Engineer: The target is a bacterial RidA family protein, with this sequence: MTSKSLTKPMATYVHTRRVGSLLFVAGQGSRDPVTNAYAGVTRDSMGLVTAHDIAAQTAAVLANVERALKAEGLSRADLVDVTVFLTDMGEFQAMNEVWNEFFAATPAPTRTTVAVVRLPGDNFVEMKAIAAFPT

The starting antibody Fv, numbered sequentially along each chain, is: VH: QVQLEQSGAEVKKPGSSVKVSCKASGPDFIYFKYSWVRQAPGQGLEWMGRIYPVFDIINYAQKFQGRVTFTADKSTATSYMELRSLKSEDTAVYYCARSSLSSERRGMDVWGLGTTVTVSS VL: DIVMTQSPLSLPVIPGEPASISCRSSQSLLYSNGDNSLDWYLQKPGQSPQLLIYLASNRFSGVPDRFSGSGSGTDFTLTISRVEAEDVGVYYCLQDLPGSPGTFGGGTKLEIK

Modelled complex:
């Protein structure tokens, strides 16, 4: 029914696709793969998002990226390039701190960070990645 | 709004072990960092270590390296600190604290009430 | 582990007067992103510690504006512009550089004369 280690895609696409020695990782959001809840989100009684914790969101996104890598026998050390999408560039520093801890003991990939008007669902950060298989 | 509920007081003999629990309310447990801090009677705060459950990143203070183990259980939203080979100087109040990295909340912004561990023969 | 040295150890203050607490680290707390990874905590009598200042100079939510933090690198100061009776307790600095063990300072007991 669903992948036990990955969130369900919201439309027809795959989490990863291999081409030669490269692995393309689709944009990963902040959903927990077990609970399907968006990380770090505070809601009012009507279910509308009233606040979010970008550090928790970033941690969930990076965990989902790594989950997708591990399903292919890779780890964060195999990341080559990551594109980061933020809904608010004012959260850049807090996102960076989670990122820096995630890569503290491994080489970091190349990175581009851009601001976007909105992301699908209750995501305030999303990451798309490319990894490489060892040769 | 998150609360940290710690397990009850413990009396232990030298050479034994203690395992203190810290249950976090609400969702998102694994996406935050949790620290353990102790305070011996009449003494200052002593940082023991930190766990980042989602990444399994653990940092121990060198003093406790080899004697302490942090674990986390996602299904119960509970962080654990186990201290082995207890000595009388391990008598203290043991606090858990949640750390945030957000732009408006940093550091250990939520603390448990503490768990008293008494080590005596 | 990074050594944190606080002074003074005891700080008697007359209500309404300023107070200043110093914290010095054995190495720079300036992280690669430009932040100083230094927090200040207050432990009131019989209570768990509470966060006052993070990243050297930012007041935590709900902390009165009479509390301020300053400093960079290895030297940091917590200042209370006008001490009130409710400020009694023990103040601790903490360094928490990402990826390394954290360390508390030895504490400064603030008390009313």
């Amino acid at each position: 029914m669903t992948s036990k280690s990955l969130t369900k895609p919201m439309a027809t696409y795959v989490h990863t696709r291999r081409v030669g020695s490269l692995l393309f990782v689709a944009g990963q959001g902040s959903r927990d793969p077990v609970t399907n809840a968006y990380a770090g989100v505070t809601r009012d009684s009507m279910g509308l998002v009233t606040a979010h914790d970008i550090a928790a969101q970033t941690a969930a996104v990076l965990a989902n990226v790594e989950r997708a890598l591990k399903a292919e026998g890779l780890s964060r050390a195999d990341l080559v390039d990551v594109t980061v999408f933020l809904t608010d560039m004012g959260e850049f520093q807090a996102m960076n701190e989670v990122w820096n801890e995630f890569f503290a003991a491994t080489p970091a990939p190349t990175r581009t960070t851009v601001a976007v008007v909105r992301l699908p669902g209750d995501n305030f950060v999303e990451m798309k990645a490319i990894a490489a298989f060892p040769t | 709004q998150v609360q940290l509920e710690q397990s009850g007081a413990e009396v232990k003999k030298p050479g034994s072990s203690v395992k203190v629990s810290c249950k976090a309310s609400g969702p998102d447990f694994i996406y935050f960092k949790y620290s353990w801090v102790r305070q011996a009677p009449g003494q200052g705060l002593e940082w023991m270590g930190r766990i980042y459950p989602v990444f399994d990143i653990i940092n121990y203070a060198q003093k406790f390296q080899g004697r302490v183990t942090f674990t986390a259980d996602k299904s119960t939203a509970t962080s654990y600190m186990e201290l082995r080979s207890l000595k009388s100087e391990d008598t203290a109040v043991y606090y858990c604290a949640r750390s945030s990295l957000s732009s408006e909340r940093r550091g250990m912004d939520v603390w448990g009430l503490g768990t008293t561990v008494t080590v005596s023969s | 582990d990074i050594v944190m040295t606080q002074s003074p150890l005891s700080l008697p203050v007359i209500p309404g007067e300023p107070a200043s607490i110093s914290c010095r680290s054995s190495q720079s707390l300036l992280y690669s992103n430009g932040d100083n990874s230094l927090d200040w905590y207050l432990q009131k009598p019989g209570q768990s510690p509470q966060l006052l200042i993070y990243l050297a100079s930012n007041r935590f939510s709900g902390v009165p504006d009479r509390f301020s933090g300053s400093g960079s690198g290895t030297d940091f100061t917590l200042t209370i512009s006008r001490v009130e009776a409710e400020d009694v307790g023990v103040y601790y600095c903490l360094q928490d550089l990402p990826g390394s063990p954290g360390t508390f300072g030895g504490g400064t007991k603030l008390e009313i004369k």

Analyst: All structures and effects on binding here are computed rather than measured, so they may be mistaken.

Engineer: The first trial is heavy L101F, in CDR-H3. What happens?

Analyst: Predicted affinity decreases, so we keep the starting design. Heavy L101 rests against target V98, and the phenylalanine reaches both V98 and E101, but the binder shifts. Contacts form along CDR-H2, while heavy Y31 loses its hydrogen bond to target D32, and heavy D28 and F32 stop packing on target A39 and D53. The rigid ring may fit only at the expense of CDR-H1.

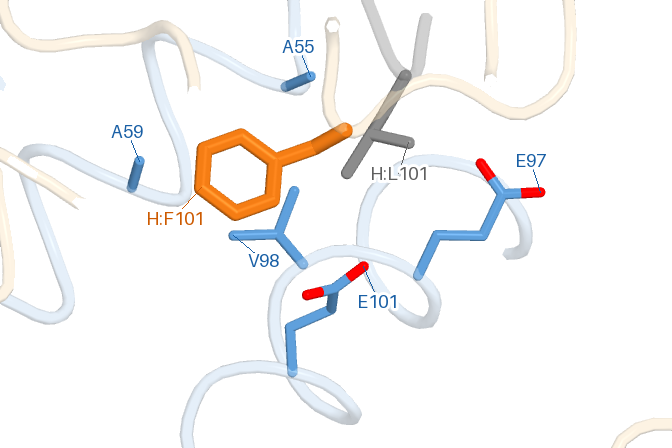
Heavy L101F near target V98 and E101, with the old side chain gray, the new one orange and target residues blue. Only one of the repeated predictions is pictured each time, with dashes for its possible hydrogen bonds; only those that persist from model to model count as bonds in the text.

Engineer: What about heavy L101V + light P98Q?

Analyst: The pair increases predicted affinity and becomes the working design. The smaller valine sits against target A55 instead of V98. In CDR-L3, the proline had no stable contact, whereas glutamine donates a hydrogen bond to the backbone of target E97. Hydrogen bonds from heavy S100 to target D53 and from light D35 to target Q93 are lost. Either mutation, or both, could account for the gain.

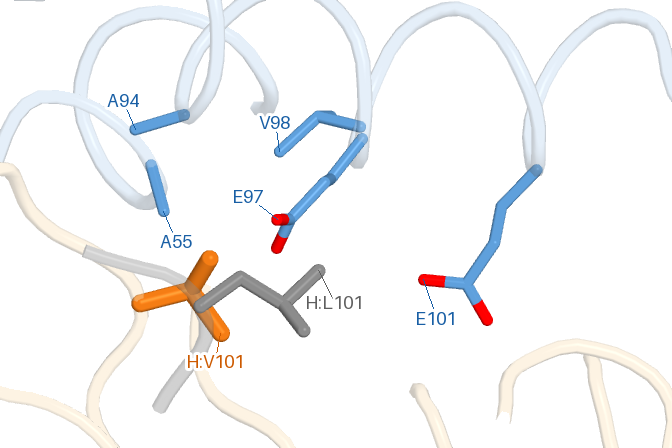
Heavy L101V, shown with target A55 and V98.

Engineer: How does heavy Y52R + heavy S100D compare with that?

Analyst: It decreases predicted affinity and is set aside. Heavy Y52, in CDR-H2, lies against target A59 and E101. Arginine forms a salt bridge with E101 but leaves A59, and heavy K33 loses its own bridge to E101, so the charge pairing merely changes hands. Meanwhile, aspartate at heavy 100 puts a negative charge beside target D53, which the serine only grazed. Repulsion there may add to the cost.

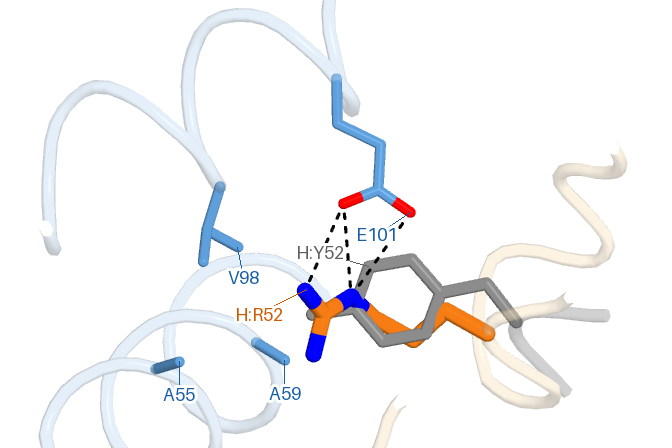
Heavy Y52R, with target A59 and E101.

Engineer: And heavy Y52I alone?

Analyst: Predicted affinity decreases relative to the working design. Isoleucine still touches target E101 but no longer A59, and the binder repositions. Heavy F55 and V101 gain contact with target V98, while heavy Y31 and F32 come away from target D32 and D53. I infer that the tyrosine's long, flat ring helps seat the binder in a way the shorter, branched side chain cannot.

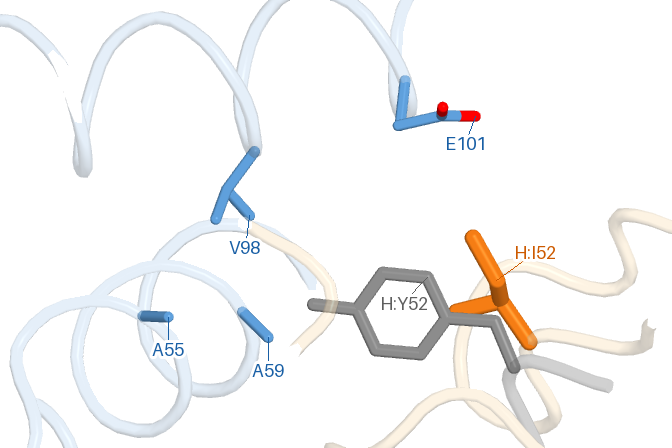
Heavy Y52I alongside target A59, V98 and E101.

Engineer: What does heavy Y31T + heavy S103I do?

Analyst: There is a large decrease in predicted affinity. Heavy Y31, in CDR-H1, hydrogen-bonds to target D32 and packs against A39 and the helical alanines A56, A59 and A60. Such small side chains leave room for a ring to lie close, and threonine is too short to cover them. Heavy S103 only brushes target E91, so I suspect the loss of the tyrosine. The variant has no reliable modelled placement, however, so that remains an inference.

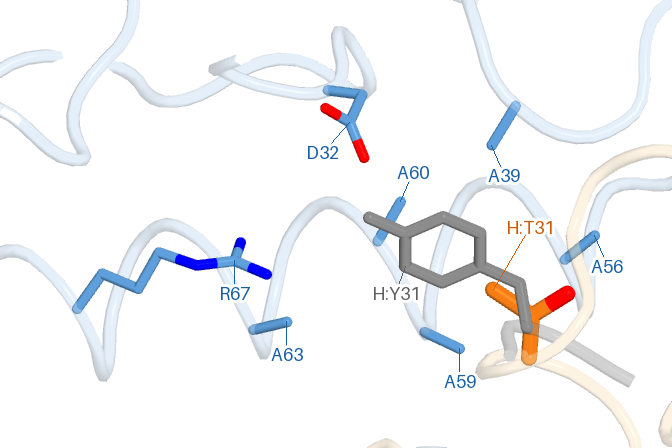
Heavy Y31T, with target D32, A39, A56, A59 and A60.

Engineer: Next is heavy S103W + heavy R106H, both in CDR-H3.

Analyst: Predicted affinity decreases sharply. Heavy R106 makes a salt bridge with target E97, whereas histidine, shorter and mostly uncharged, hardly reaches it. The tryptophan, for all its surface, only swaps a glancing contact with target E91 for one with A94. The lost charge pair is a plausible cause, though the added bulk could contribute.

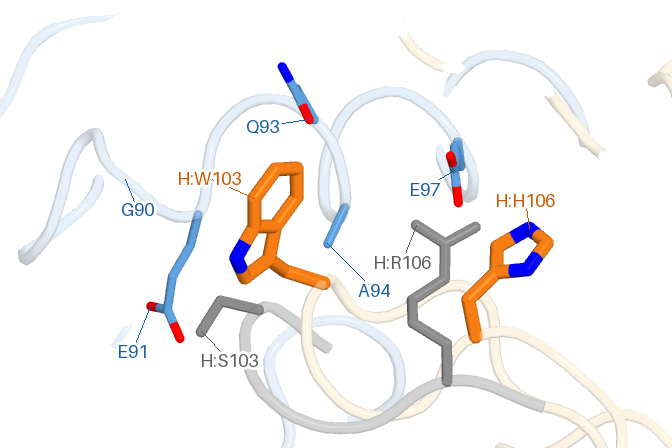
Heavy S103W + heavy R106H, near target E91, A94 and E97.

Engineer: And heavy S103D + light N33T?

Analyst: This combination decreases predicted affinity, so the working design stands. In CDR-L1, threonine preserves the asparagine's hydrogen bond and packing with target Q93. The aspartate, however, sits near target D88 and E91, both negative like itself. Repulsion seems the likelier explanation, although neither mutation appears alone.

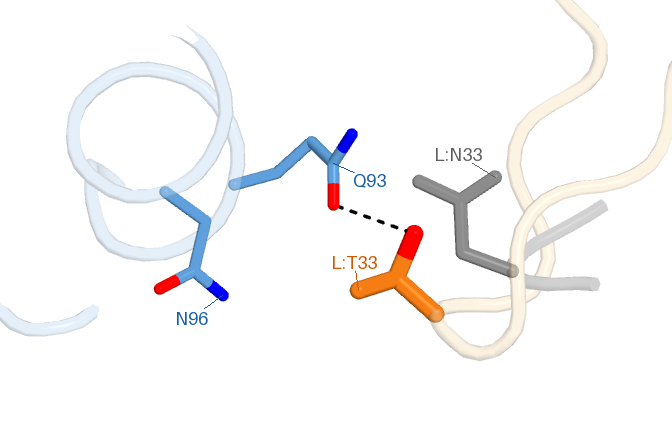
Light N33T, with target Q93 and N96.

Engineer: What comes of heavy D28P, in CDR-H1?

Analyst: A steep decrease in predicted affinity. The aspartate lies against target A39 and hydrogen-bonds to the backbone of G40, in a target loop. Proline has no hydrogen-bonding side chain and restricts the backbone, here right after another proline. It may both remove an anchor and distort CDR-H1, but the modelled complex is too uncertain to tell.

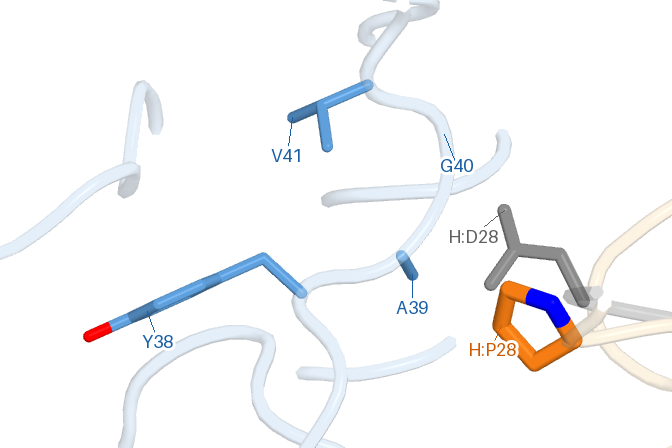
Heavy D28P beside target A39 and G40.

Engineer: How about heavy Y31F + heavy Y52E?

Analyst: Predicted affinity decreases greatly, and no dependable binding arrangement emerges. Phenylalanine keeps the ring at heavy 31 but lacks the hydroxyl for bonding to target D32. Glutamate at heavy 52 removes the ring that lay on target A59 and would bring a negative charge toward target E101. Either could hurt, so this does not show that the hydroxyl itself is essential.

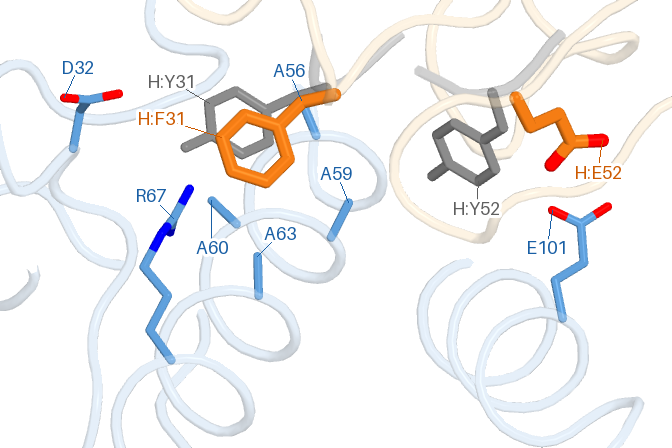
Heavy Y31F + heavy Y52E, with target D32, A59 and E101.

Engineer: What is the result for heavy F32N + heavy S103A?

Analyst: Predicted affinity is essentially unchanged, and the pair is not adopted. Heavy F32 packs against target D53 and A56, while asparagine only skims D53. Alanine gives up the serine's faint contact with target E91, and heavy V101 leaves target A55. But heavy S102 gains hydrogen bonds to target D53 and the backbone of I54 and A55, which may offset the lost packing.

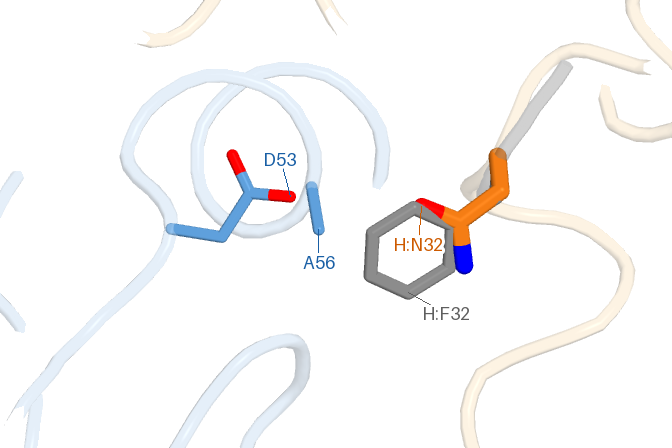
Heavy F32N, with target D53 and A56.

Engineer: And heavy I57L + heavy V101H?

Analyst: Predicted affinity holds about level, so the working design stays. Leucine in CDR-H2 touches target E101 just as isoleucine does. Histidine keeps the valine's contact with target A55, reaches A94 and hydrogen-bonds to E97, while its backbone bonds to target D53 and I54. So heavy 101 can accommodate a ring in this setting. The contacts do not explain why those additions bring no net gain.

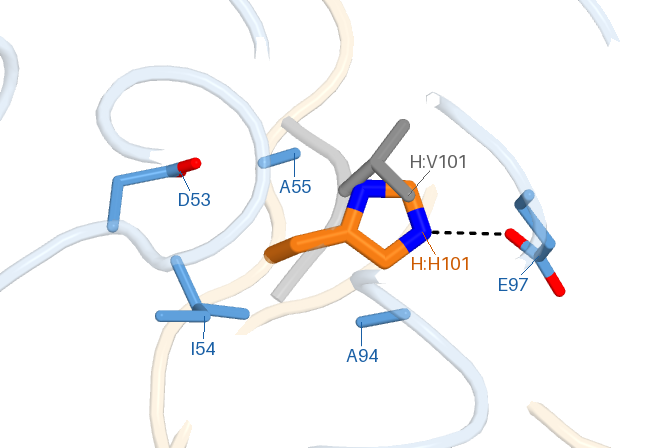
Heavy V101H among target D53, I54, A55, A94 and E97.

Engineer: What about heavy F32K + heavy Y52A?

Analyst: Those mutations greatly decrease predicted affinity. Together they remove the rings covering target D53 and A56 on one side and A59 and E101 on the other. Lysine could in principle pair with D53, but there is no trustworthy placement to show it. Since heavy F32 was replaceable in another pair, while every variant lacking heavy Y52 has fared worse, I lean toward the alanine as the main cause.

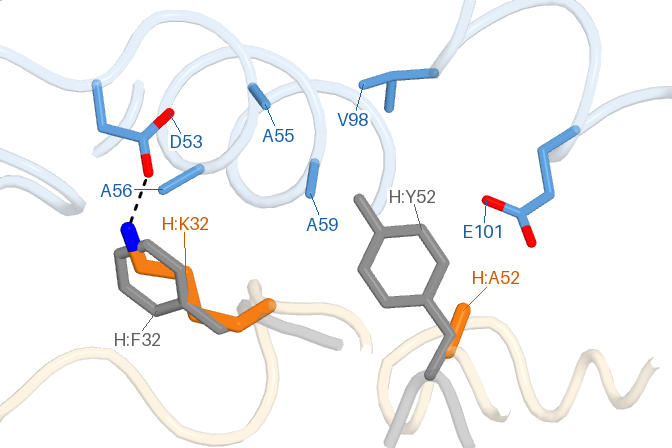
Heavy F32K + heavy Y52A, with target D53, A56, A59 and E101.

Engineer: What does heavy S99K do, in CDR-H3?

Analyst: Predicted affinity increases, and the lysine joins the working design. The serine had no consistent contact with the target, whereas the long, positive side chain forms a salt bridge with target D53. As a lone mutation, it earns the credit, probably by giving that acidic residue a partner without sacrificing an existing contact.

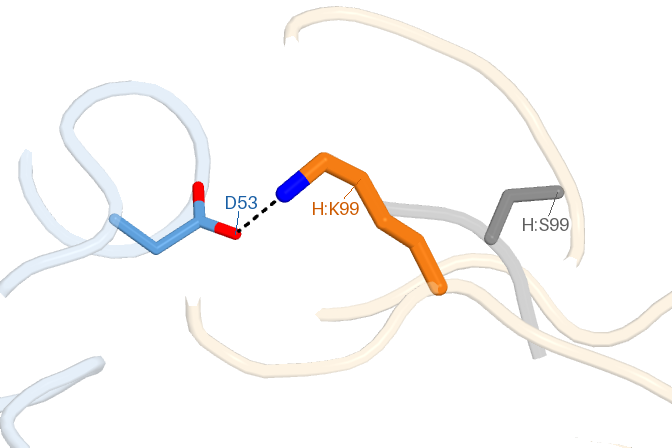
Heavy S99K and target D53.

Engineer: And heavy I57N + light S37Y on top of that?

Analyst: They increase predicted affinity, and both are carried forward. Asparagine replaces the isoleucine's packing on target E101 with a hydrogen bond to its backbone. In CDR-L1, the serine made no lasting contact, but tyrosine lies against target E97 and hydrogen-bonds to it. Light Y31 and Q98 also gain hydrogen bonds to target N100, and heavy F55 trades contact with target A63 for V98. Better polar matching along this target helix may explain the gain, though I cannot divide it between the mutations.

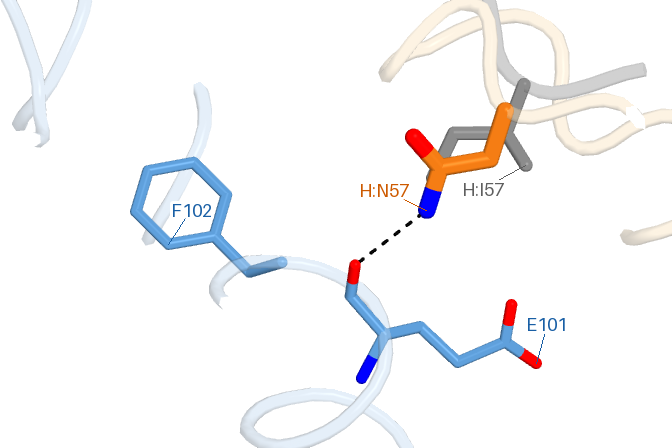
Heavy I57N next to target E101 and F102.

Engineer: Which design is best overall?

Analyst: The one carrying heavy N57, K99 and V101 with light Y37 and Q98. Its predicted affinity is far above the start's, and its interface is modelled with confidence. Its sequence is: VH: QVQLEQSGAEVKKPGSSVKVSCKASGPDFIYFKYSWVRQAPGQGLEWMGRIYPVFDNINYAQKFQGRVTFTADKSTATSYMELRSLKSEDTAVYYCARKSVSSERRGMDVWGLGTTVTVSS VL: DIVMTQSPLSLPVIPGEPASISCRSSQSLLYSNGDNYLDWYLQKPGQSPQLLIYLASNRFSGVPDRFSGSGSGTDFTLTISRVEAEDVGVYYCLQDLQGSPGTFGGGTKLEIK

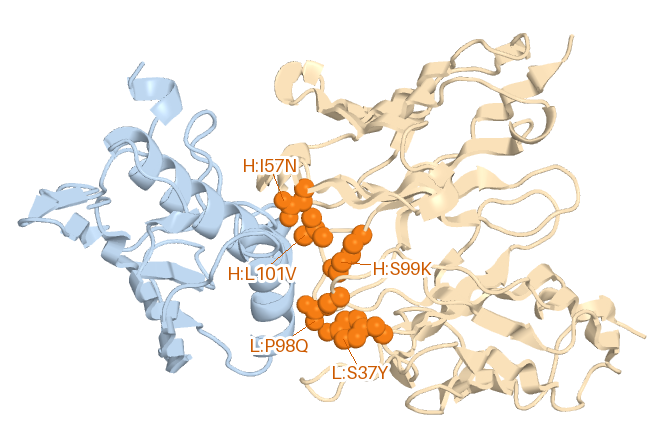
The final complex, with the target pale blue, the binder pale orange and side chains that differ from the start as orange spheres.

Engineer: So what does this target want from a binder?

Analyst: The predictions favor aromatic rings over its small and hydrophobic helical residues: heavy Y31 across target A56, A59 and A60, heavy Y52 on A59, and heavy F55 against L62, V98 and F102. They favor positive partners for its acidic residues, with heavy K99 at target D53, heavy K33 at E101, and heavy R105 and R106 at E97. Around these, polar groups supply hydrogen bonds: heavy D28 and N57 to the target backbone, light N33 to target Q93, light Y37 to E97, and light Y31 and Q98 to N100.

Heavy 32 and 101 look more adaptable, although phenylalanine at 101 is disfavored. The predictions argue against proline at heavy 28 and against replacing heavy Y52. On the weaker evidence of paired mutations, they also discourage giving up heavy Y31 or R106, or placing negative charge at heavy 100 or 103, beside the target's own acidic side chains.